Q: The target is integration host factor subunit alpha from Nitrospirota: MRKMDLANEVFEKTGISKKEASDIVEIILNTLKDTLHAGETVKIAGFGNFVVRSKKLRKGRNPKTGEEIDIAPRRVITFRPSQVFKSYVNQAAVSGTQEGSSQSQSPAV

The starting design is an 83-residue minibinder: PSPIQMVKLIIKILKLEIKEVKKGYFDIDIEFDEDGNVKKLKAKGPKKKKKLSKKLIQEIVDMLEFMIKMFKVLLEELEEEEN

A model of the two together, with the target as the first chain:
């Protein structure tokens, strides 16, 4: 997949000129690249955020002795949908019965 | 995580979102461990008394598939930079 293939899809989906589509794709890709190199949150307007978080140093307990121990910082990556995306989907949803949530705690890929 | 690893995780998240949208959910909250494995996944549908129509599901899936294509292009560019 190349930038030109992305630009062609933008042209086809929106009807803007191919030049404008190419410029938009270039700007998006360069912005994302810069954000990733800076280690910053990747934000997709109207969709959501991919956030790198460092879990801070925290205190734990040795389960055998009760002594306080330090637990090393860890990095986690979270995704959170934007309020704009949630609002759009909720407005576009149709009348009907829907389950409120599903939850998985297994380490399935 | 490196830029390459971040993009790989983003693609994985987008693929997981597609799976949940096809089930009728869209509001996901995902946590990954350091190895990139899913630690927690919580998915919610629309507000009570609403559901995703098949048309809306397809629209969301089409958007997500486009985003995956975009991040795959970005991944290739990042990998070329390491070369």
């Amino acid at each position: 997949m190349r930038k030109m293939d992305l630009a062609n899809e933008v042209f086809e989906k929106t009807g803007i000129s191919k030049k404008e589509a190419s410029d938009i794709v270039e700007i998006i890709l360069n912005t994302l690249k810069d954000t990733l190199h800076a280690g910053e949150t990747v934000k997709i307007a109207g969709f959501g955020n991919f956030v790198v978080r460092s879990k801070k140093l925290r205190k734990g307990r040795n389960p055998k002795t009760g002594e306080e121990i330090d637990i090393a910082p860890r990095r986690v990556i979270t995704f959170r949908p934007s309020q704009v995306f949630k609002s759009y989907v909720n407005q576009a949803a149709v009348s009907g019965t829907q389950e409120g949530s599903s939850q998985s705690q297994s380490p399935a890929v | 995580p490196s830029p390459i690893q971040m993009v790989k995780l983003i693609i994985k998240i987008l693929k997981l979102e597609i799976k949940e949208v096809k089930k009728g959910y869209f509001d996901i909250d995902i946590e990954f461990d350091e190895d990139g494995n899913v630690k927690k996944l919580k998915a919610k549908g629309p507000k009570k008394k609403k559901k995703l129509s098949k048309k809306l599901i397809q629209e969301i899936v089409d958007m997500l598939e486009f985003m995956i294509k975009m991040f795959k292009v970005l991944l290739e560019e990042l990998e070329e930079e390491e070369n």

How does it sit on the target?

A: Binder helix 1 lies against target L36, F50, I77 and F79. Helix 2 covers target L6, L32, I44 and F47, with salt bridges alongside. The binder's first strand pairs with the target backbone at I77 and F79, and a loop follows the target's tail around V94. Every structure and binding effect here is a computed prediction, not a measurement.

Q: Where does the variant with binder substitutions K40T and G45Q land relative to the start?

A: Below it in predicted binding. Binder K40 starts with no steady contact, and G45 only grazes target Q98. The variant cannot be placed reliably, so its contacts offer no explanation. The start remains the working design.

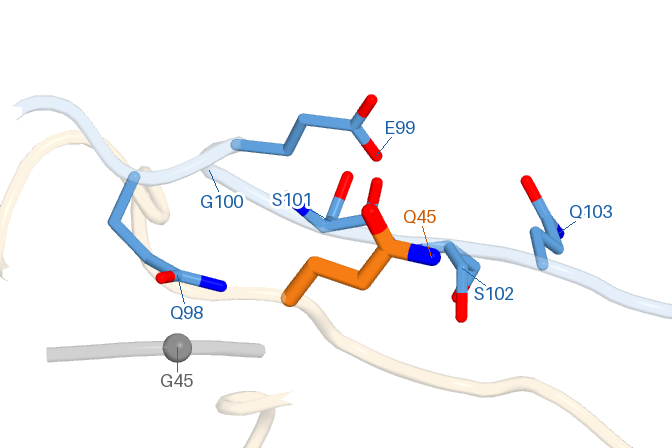
G45Q, laid onto the earlier design's pose, is shown near target Q98 to Q103, with the old residue gray, the new one orange and the target's residues blue. Only one of the repeated predictions is pictured each time, with dashes for its possible hydrogen bonds; the text follows the consensus of the predictions, so the two can differ.

Q: Is binding enhanced by E17Q with F32L?

A: Yes, predicted binding is greatly enhanced, and both enter the working design. Binder E17 only skims target F47 and F85, whereas Q17 rests against target F79. A neutral amide plausibly suits this aromatic patch better than a negative charge does. Binder L32 gives up the phenylalanine's packing against target I77 but keeps the backbone hydrogen bond. The round does not separate their contributions.

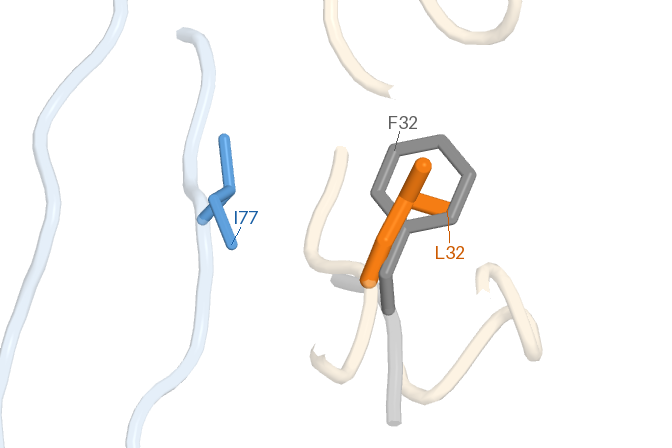
F32L is shown beside target I77.

Q: How would D29L and K50H change engagement with the target?

A: They are predicted to weaken it sharply, so neither is kept. Binder L29 still touches target R80 but cannot form the aspartate's salt bridge. Binder H50 stays against target V94, yet loses the lysine's contact with target A93 and its hydrogen bond to the N90 backbone. Either lost polar link could matter.

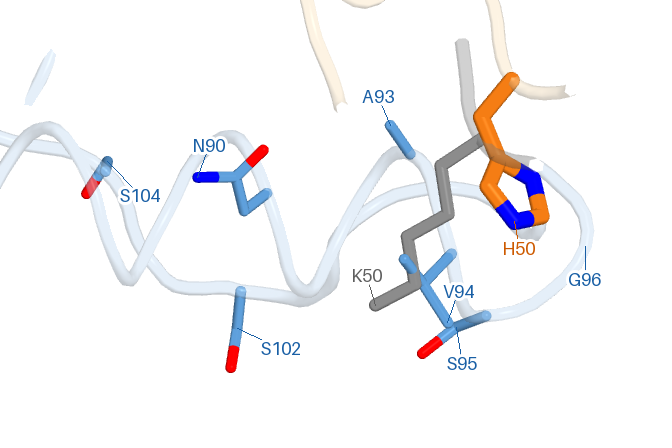
K50H is shown with target N90, A93, V94 and nearby residues.

Q: Say whether I10M, I60K, F66D and L74Q raise binding.

A: They don't; they lower predicted binding a great deal and are dropped. All four original side chains make nonpolar contacts: binder I10 with target V42 and F50, binder I60 with target V89, binder F66 with target L6 and V10, and binder L74 with target L32. No dependable pose emerges, but putting charged or polar groups at three of these sites probably disrupts the hydrophobic face.

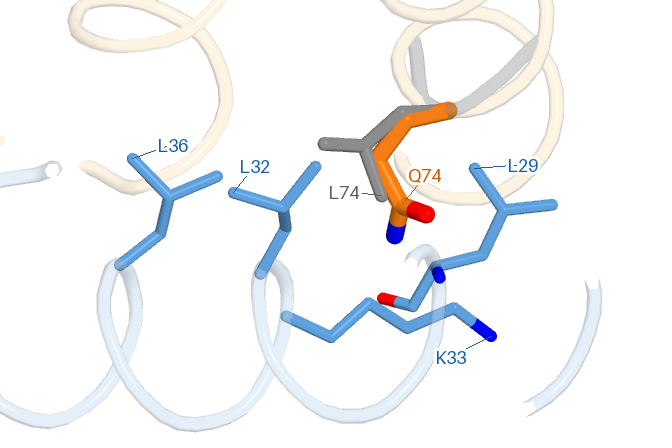
L74Q, laid onto the earlier design's pose, is shown among target L29, L32, K33 and L36.

Q: Will F26V let the binder engage the target more strongly?

A: No, less strongly in the prediction, so the phenylalanine stays. Binder F26 spans target K86 and V89, while valine reaches only V89. The short, branched side chain seems unable to cover as much of this target helix.

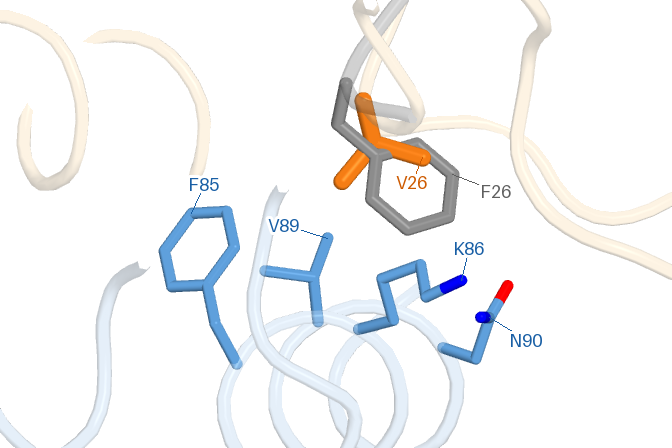
F26V is shown with target F85, K86, V89 and N90.

Q: Do Q17L, I28A, L32G and K69E make this a weaker binder?

A: Yes, it is predicted to be weaker, and the working design stands. Binder L17 adds target F47 and F85 to the contact with F79. Binder E69 bridges to target R2, replacing the lysine's bridge to target E9 and contact with M1. Binder position 28 remains marginal to the interface, and G32 keeps the backbone bond to target I77. Trimming two strand side chains may loosen the binder's sheet, though no single substitution can be blamed.

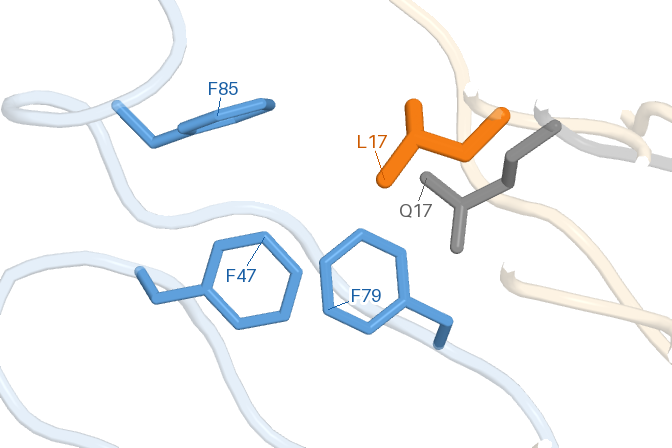
Q17L is shown among target F47, F79 and F85.

Q: Where does the M6T, F26Y, K49G and K51H variant land relative to the working design?

A: On par in predicted binding, and it is not adopted. Binder T6 keeps target L36 but loses the methionine's reach to F50, V52 and I77. Binder Y26 holds target K86 and V89 and adds N90. Binder G49 and H51 preserve the backbone bonds to target G96 and V94, and the histidine also bonds to the G96 backbone. Gains and losses may cancel.

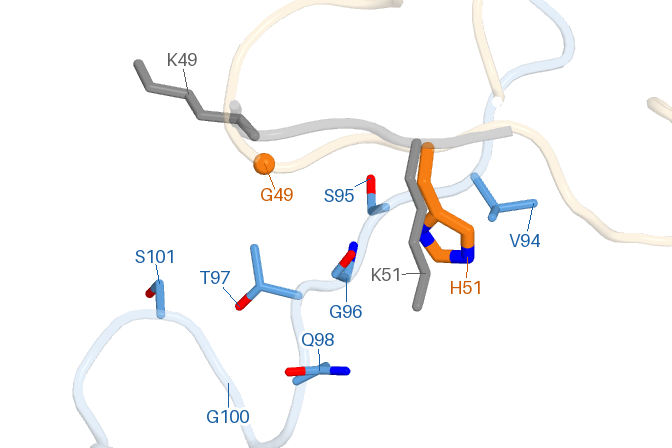
K51H and K49G are shown with target V94 to Q98, G100 and S101.

Q: Is binding enhanced by F26L, I28Y, K69H and E77Y?

A: No, predicted binding is greatly diminished, and all are discarded. The round removes the ring lying on target K86 and V89, along with the charges that bridge binder K69 to target E9 and binder E77 to target K3 and K33. It also enlarges binder I28, which hardly meets the target. Lost charge pairing is a plausible cause, but the variant's placement is too uncertain to tell.

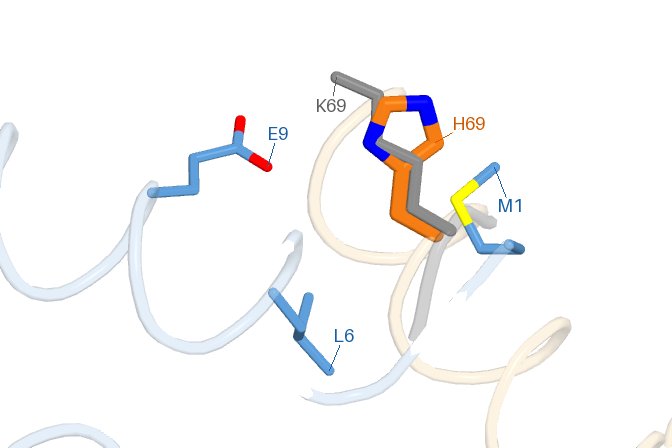
K69H is shown with target M1, L6 and E9.

Q: How would K49G alone change engagement?

A: It strengthens predicted engagement and joins the working design. The backbone bond to target G96 persists, while binder E20 gains a hydrogen bond to target S102 and binder Y25 picks up target Q98 and E99. Glycine's flexibility may help the loop and the target's tail settle together. If so, its companions in the earlier combination masked the benefit.

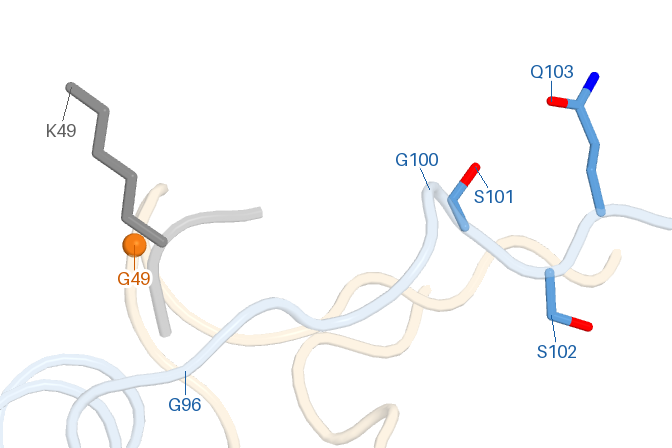
K49G is shown with target G96 and G100 to Q103.

Q: Say whether F26V with K51H raises binding.

A: It doesn't; the pair lowers modelled binding and is left out. Binder F26 now touches target F85, K86 and V89, of which valine retains only V89. Binder H51 keeps the backbone bond and packing with target V94 but loses the lysine's contacts with target G96 and Q98. Given its earlier result, valine is the likelier cause.

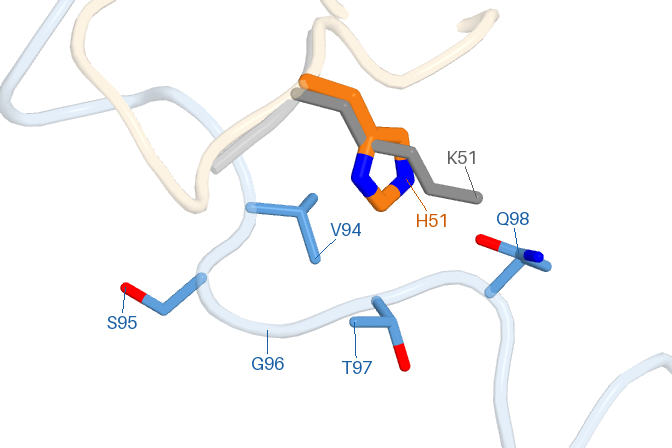
K51H is shown beside target V94 to Q98.

Q: Will F26V by itself let this working design engage more strongly?

A: No, less strongly again by prediction, and it is set aside. Binder V26 touches target F85 and V89 this time but still misses K86. That loss recurs in every valine variant, suggesting that the ring's reach matters.

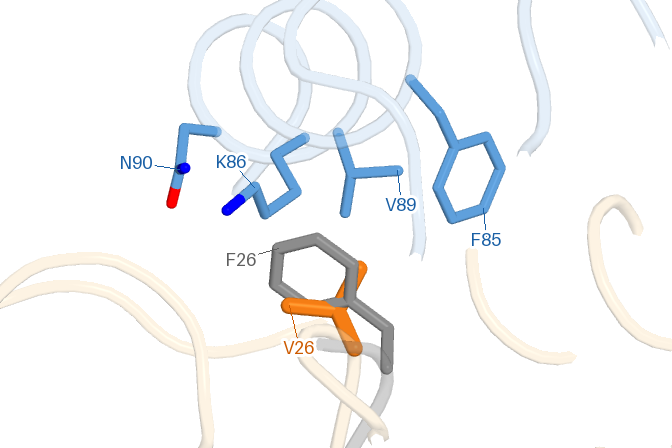
F26V is shown against target F85, K86, V89 and N90.

Q: Do D29N, K39L, K51H and M70I make this a weaker binder?

A: No, a stronger one in the prediction, and all four are carried forward. Binder L39 trades a backbone bond with target S106 for packing against target V76, a natural partner for leucine. Binder H51 adds a hydrogen bond to the target V94 backbone while letting go of G96 and Q98. Binder N29 loses the salt bridge to target R80, and binder I70 keeps target L6 but not target I28 or L32. Nearby, binder V73 gains target L29. The gains apparently outweigh the losses, but the credit cannot be divided.

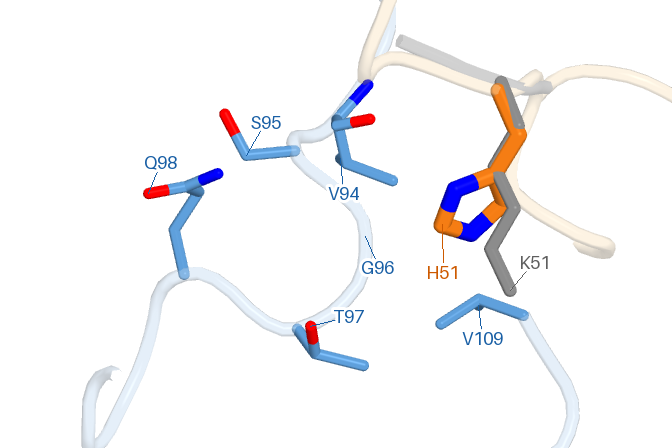
K51H is shown with target V94 to Q98 and V109.

Q: Where does E79K land relative to the working design?

A: On par, as computed, so it is not taken up. Neither side chain at binder position 79 contacts the target steadily, which may be why the charge reversal is tolerated. Links from binder E76 to target M1 and from binder E77 to target K3 disappear without evident cost.

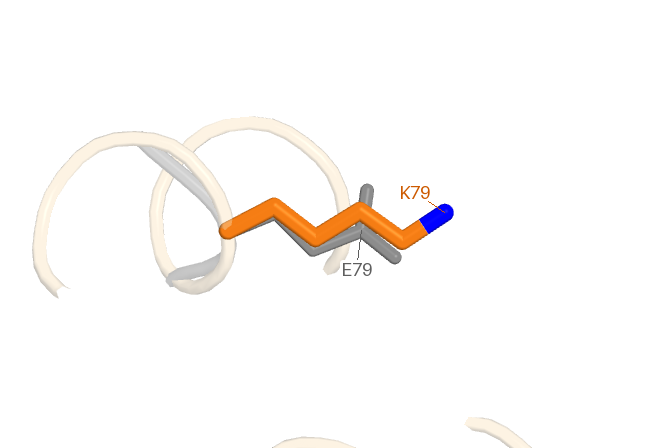
E79K is shown with no target residue close enough to be drawn.

Q: Is binding enhanced by D27L, E31R, L32I and L78M?

A: No, it is predicted to diminish, and the working design is unchanged. Packing grows: binder L27 adds target P81, binder I32 leans on target I77, and binder M78 settles against target K33. However, binder R31 loses the glutamate's salt bridge to target K55 and hydrogen bond to T78. A positive charge near that lysine is a reasonable suspect, though it is not tested alone.

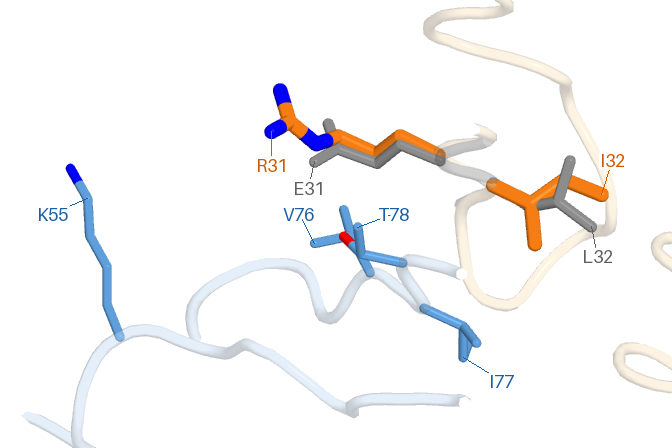
E31R and L32I are shown with target K55, V76, I77 and T78.

Q: How would E34A, K50M, E76D and E77D change engagement?

A: They weaken modelled engagement and are not retained. Binder A34 largely loses the glutamate's contact with target R75, and the shorter binder D76 no longer bonds to the target M1 backbone. Binder D77 preserves the bridges to target K3 and K33, while binder M50 adds target S95 to A93 and V94. Reduced reach may contribute, but the contacts do not single out a cause.

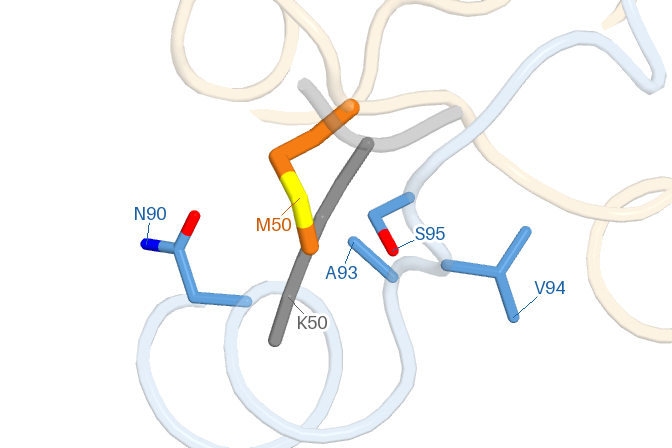
K50M is shown with target N90, A93, V94 and S95.

Q: Say whether L32A raises binding.

A: It doesn't; predicted binding is flat, and leucine stays. Binder A32 makes the same backbone bond to target I77, so this position seems to work mainly through its backbone. Binder L39 loses its contact with target V76, which suggests that contact is dispensable.

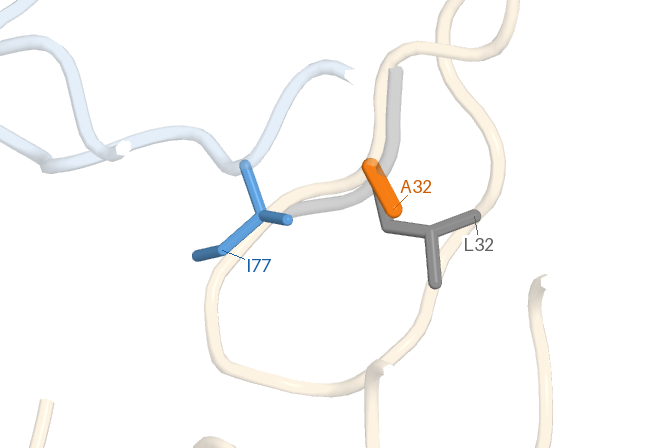
L32A is shown beside target I77.

Q: Which design is best overall?

A: The one carrying E17Q, D29N, F32L, K39L, K49G, K51H and M70I. It is predicted to bind far better than the start, with a confidently modelled interface. Its sequence is: PSPIQMVKLIIKILKLQIKEVKKGYFDINIELDEDGNVLKLKAKGPKKGKHLSKKLIQEIVDMLEFMIKIFKVLLEELEEEEN

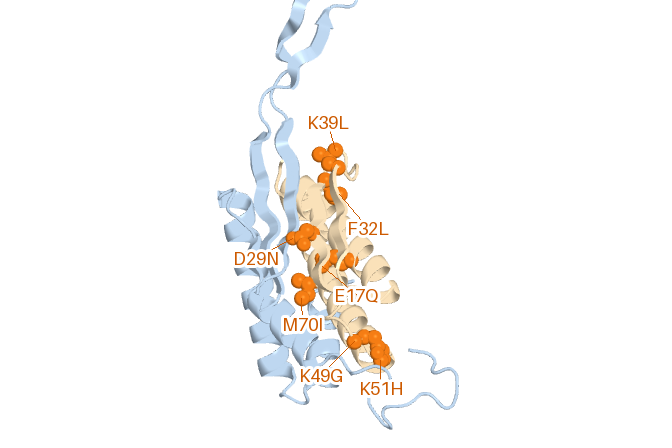
The whole final complex is shown with the target pale blue, the binder pale orange and the side chains that differ from the start as orange spheres.

Q: What does this target want from a binder?

A: The predictions favor a broad hydrophobic face. Binder M6, I10, I13 and L14 cover the target's sheet, while binder I60, M63, F66, M67, F71 and L74 extend the face onto its helices. Binder positions 30 and 32 supply backbone pairing, with leucine or alanine serving equally at 32.

Single substitutions give the clearest preferences: an aromatic ring over valine at binder 26, and glycine over lysine at binder 49. Grouped substitutions suggest, less firmly, a neutral glutamine at binder 17 and complementary charges at the edges: binder E31 facing target K55, binder K69 facing target E9, and an acid at binder 77 facing target K3 and K33. The predictions argue against removing or reversing those charges, shrinking binder F26, or putting charged groups into the hydrophobic face.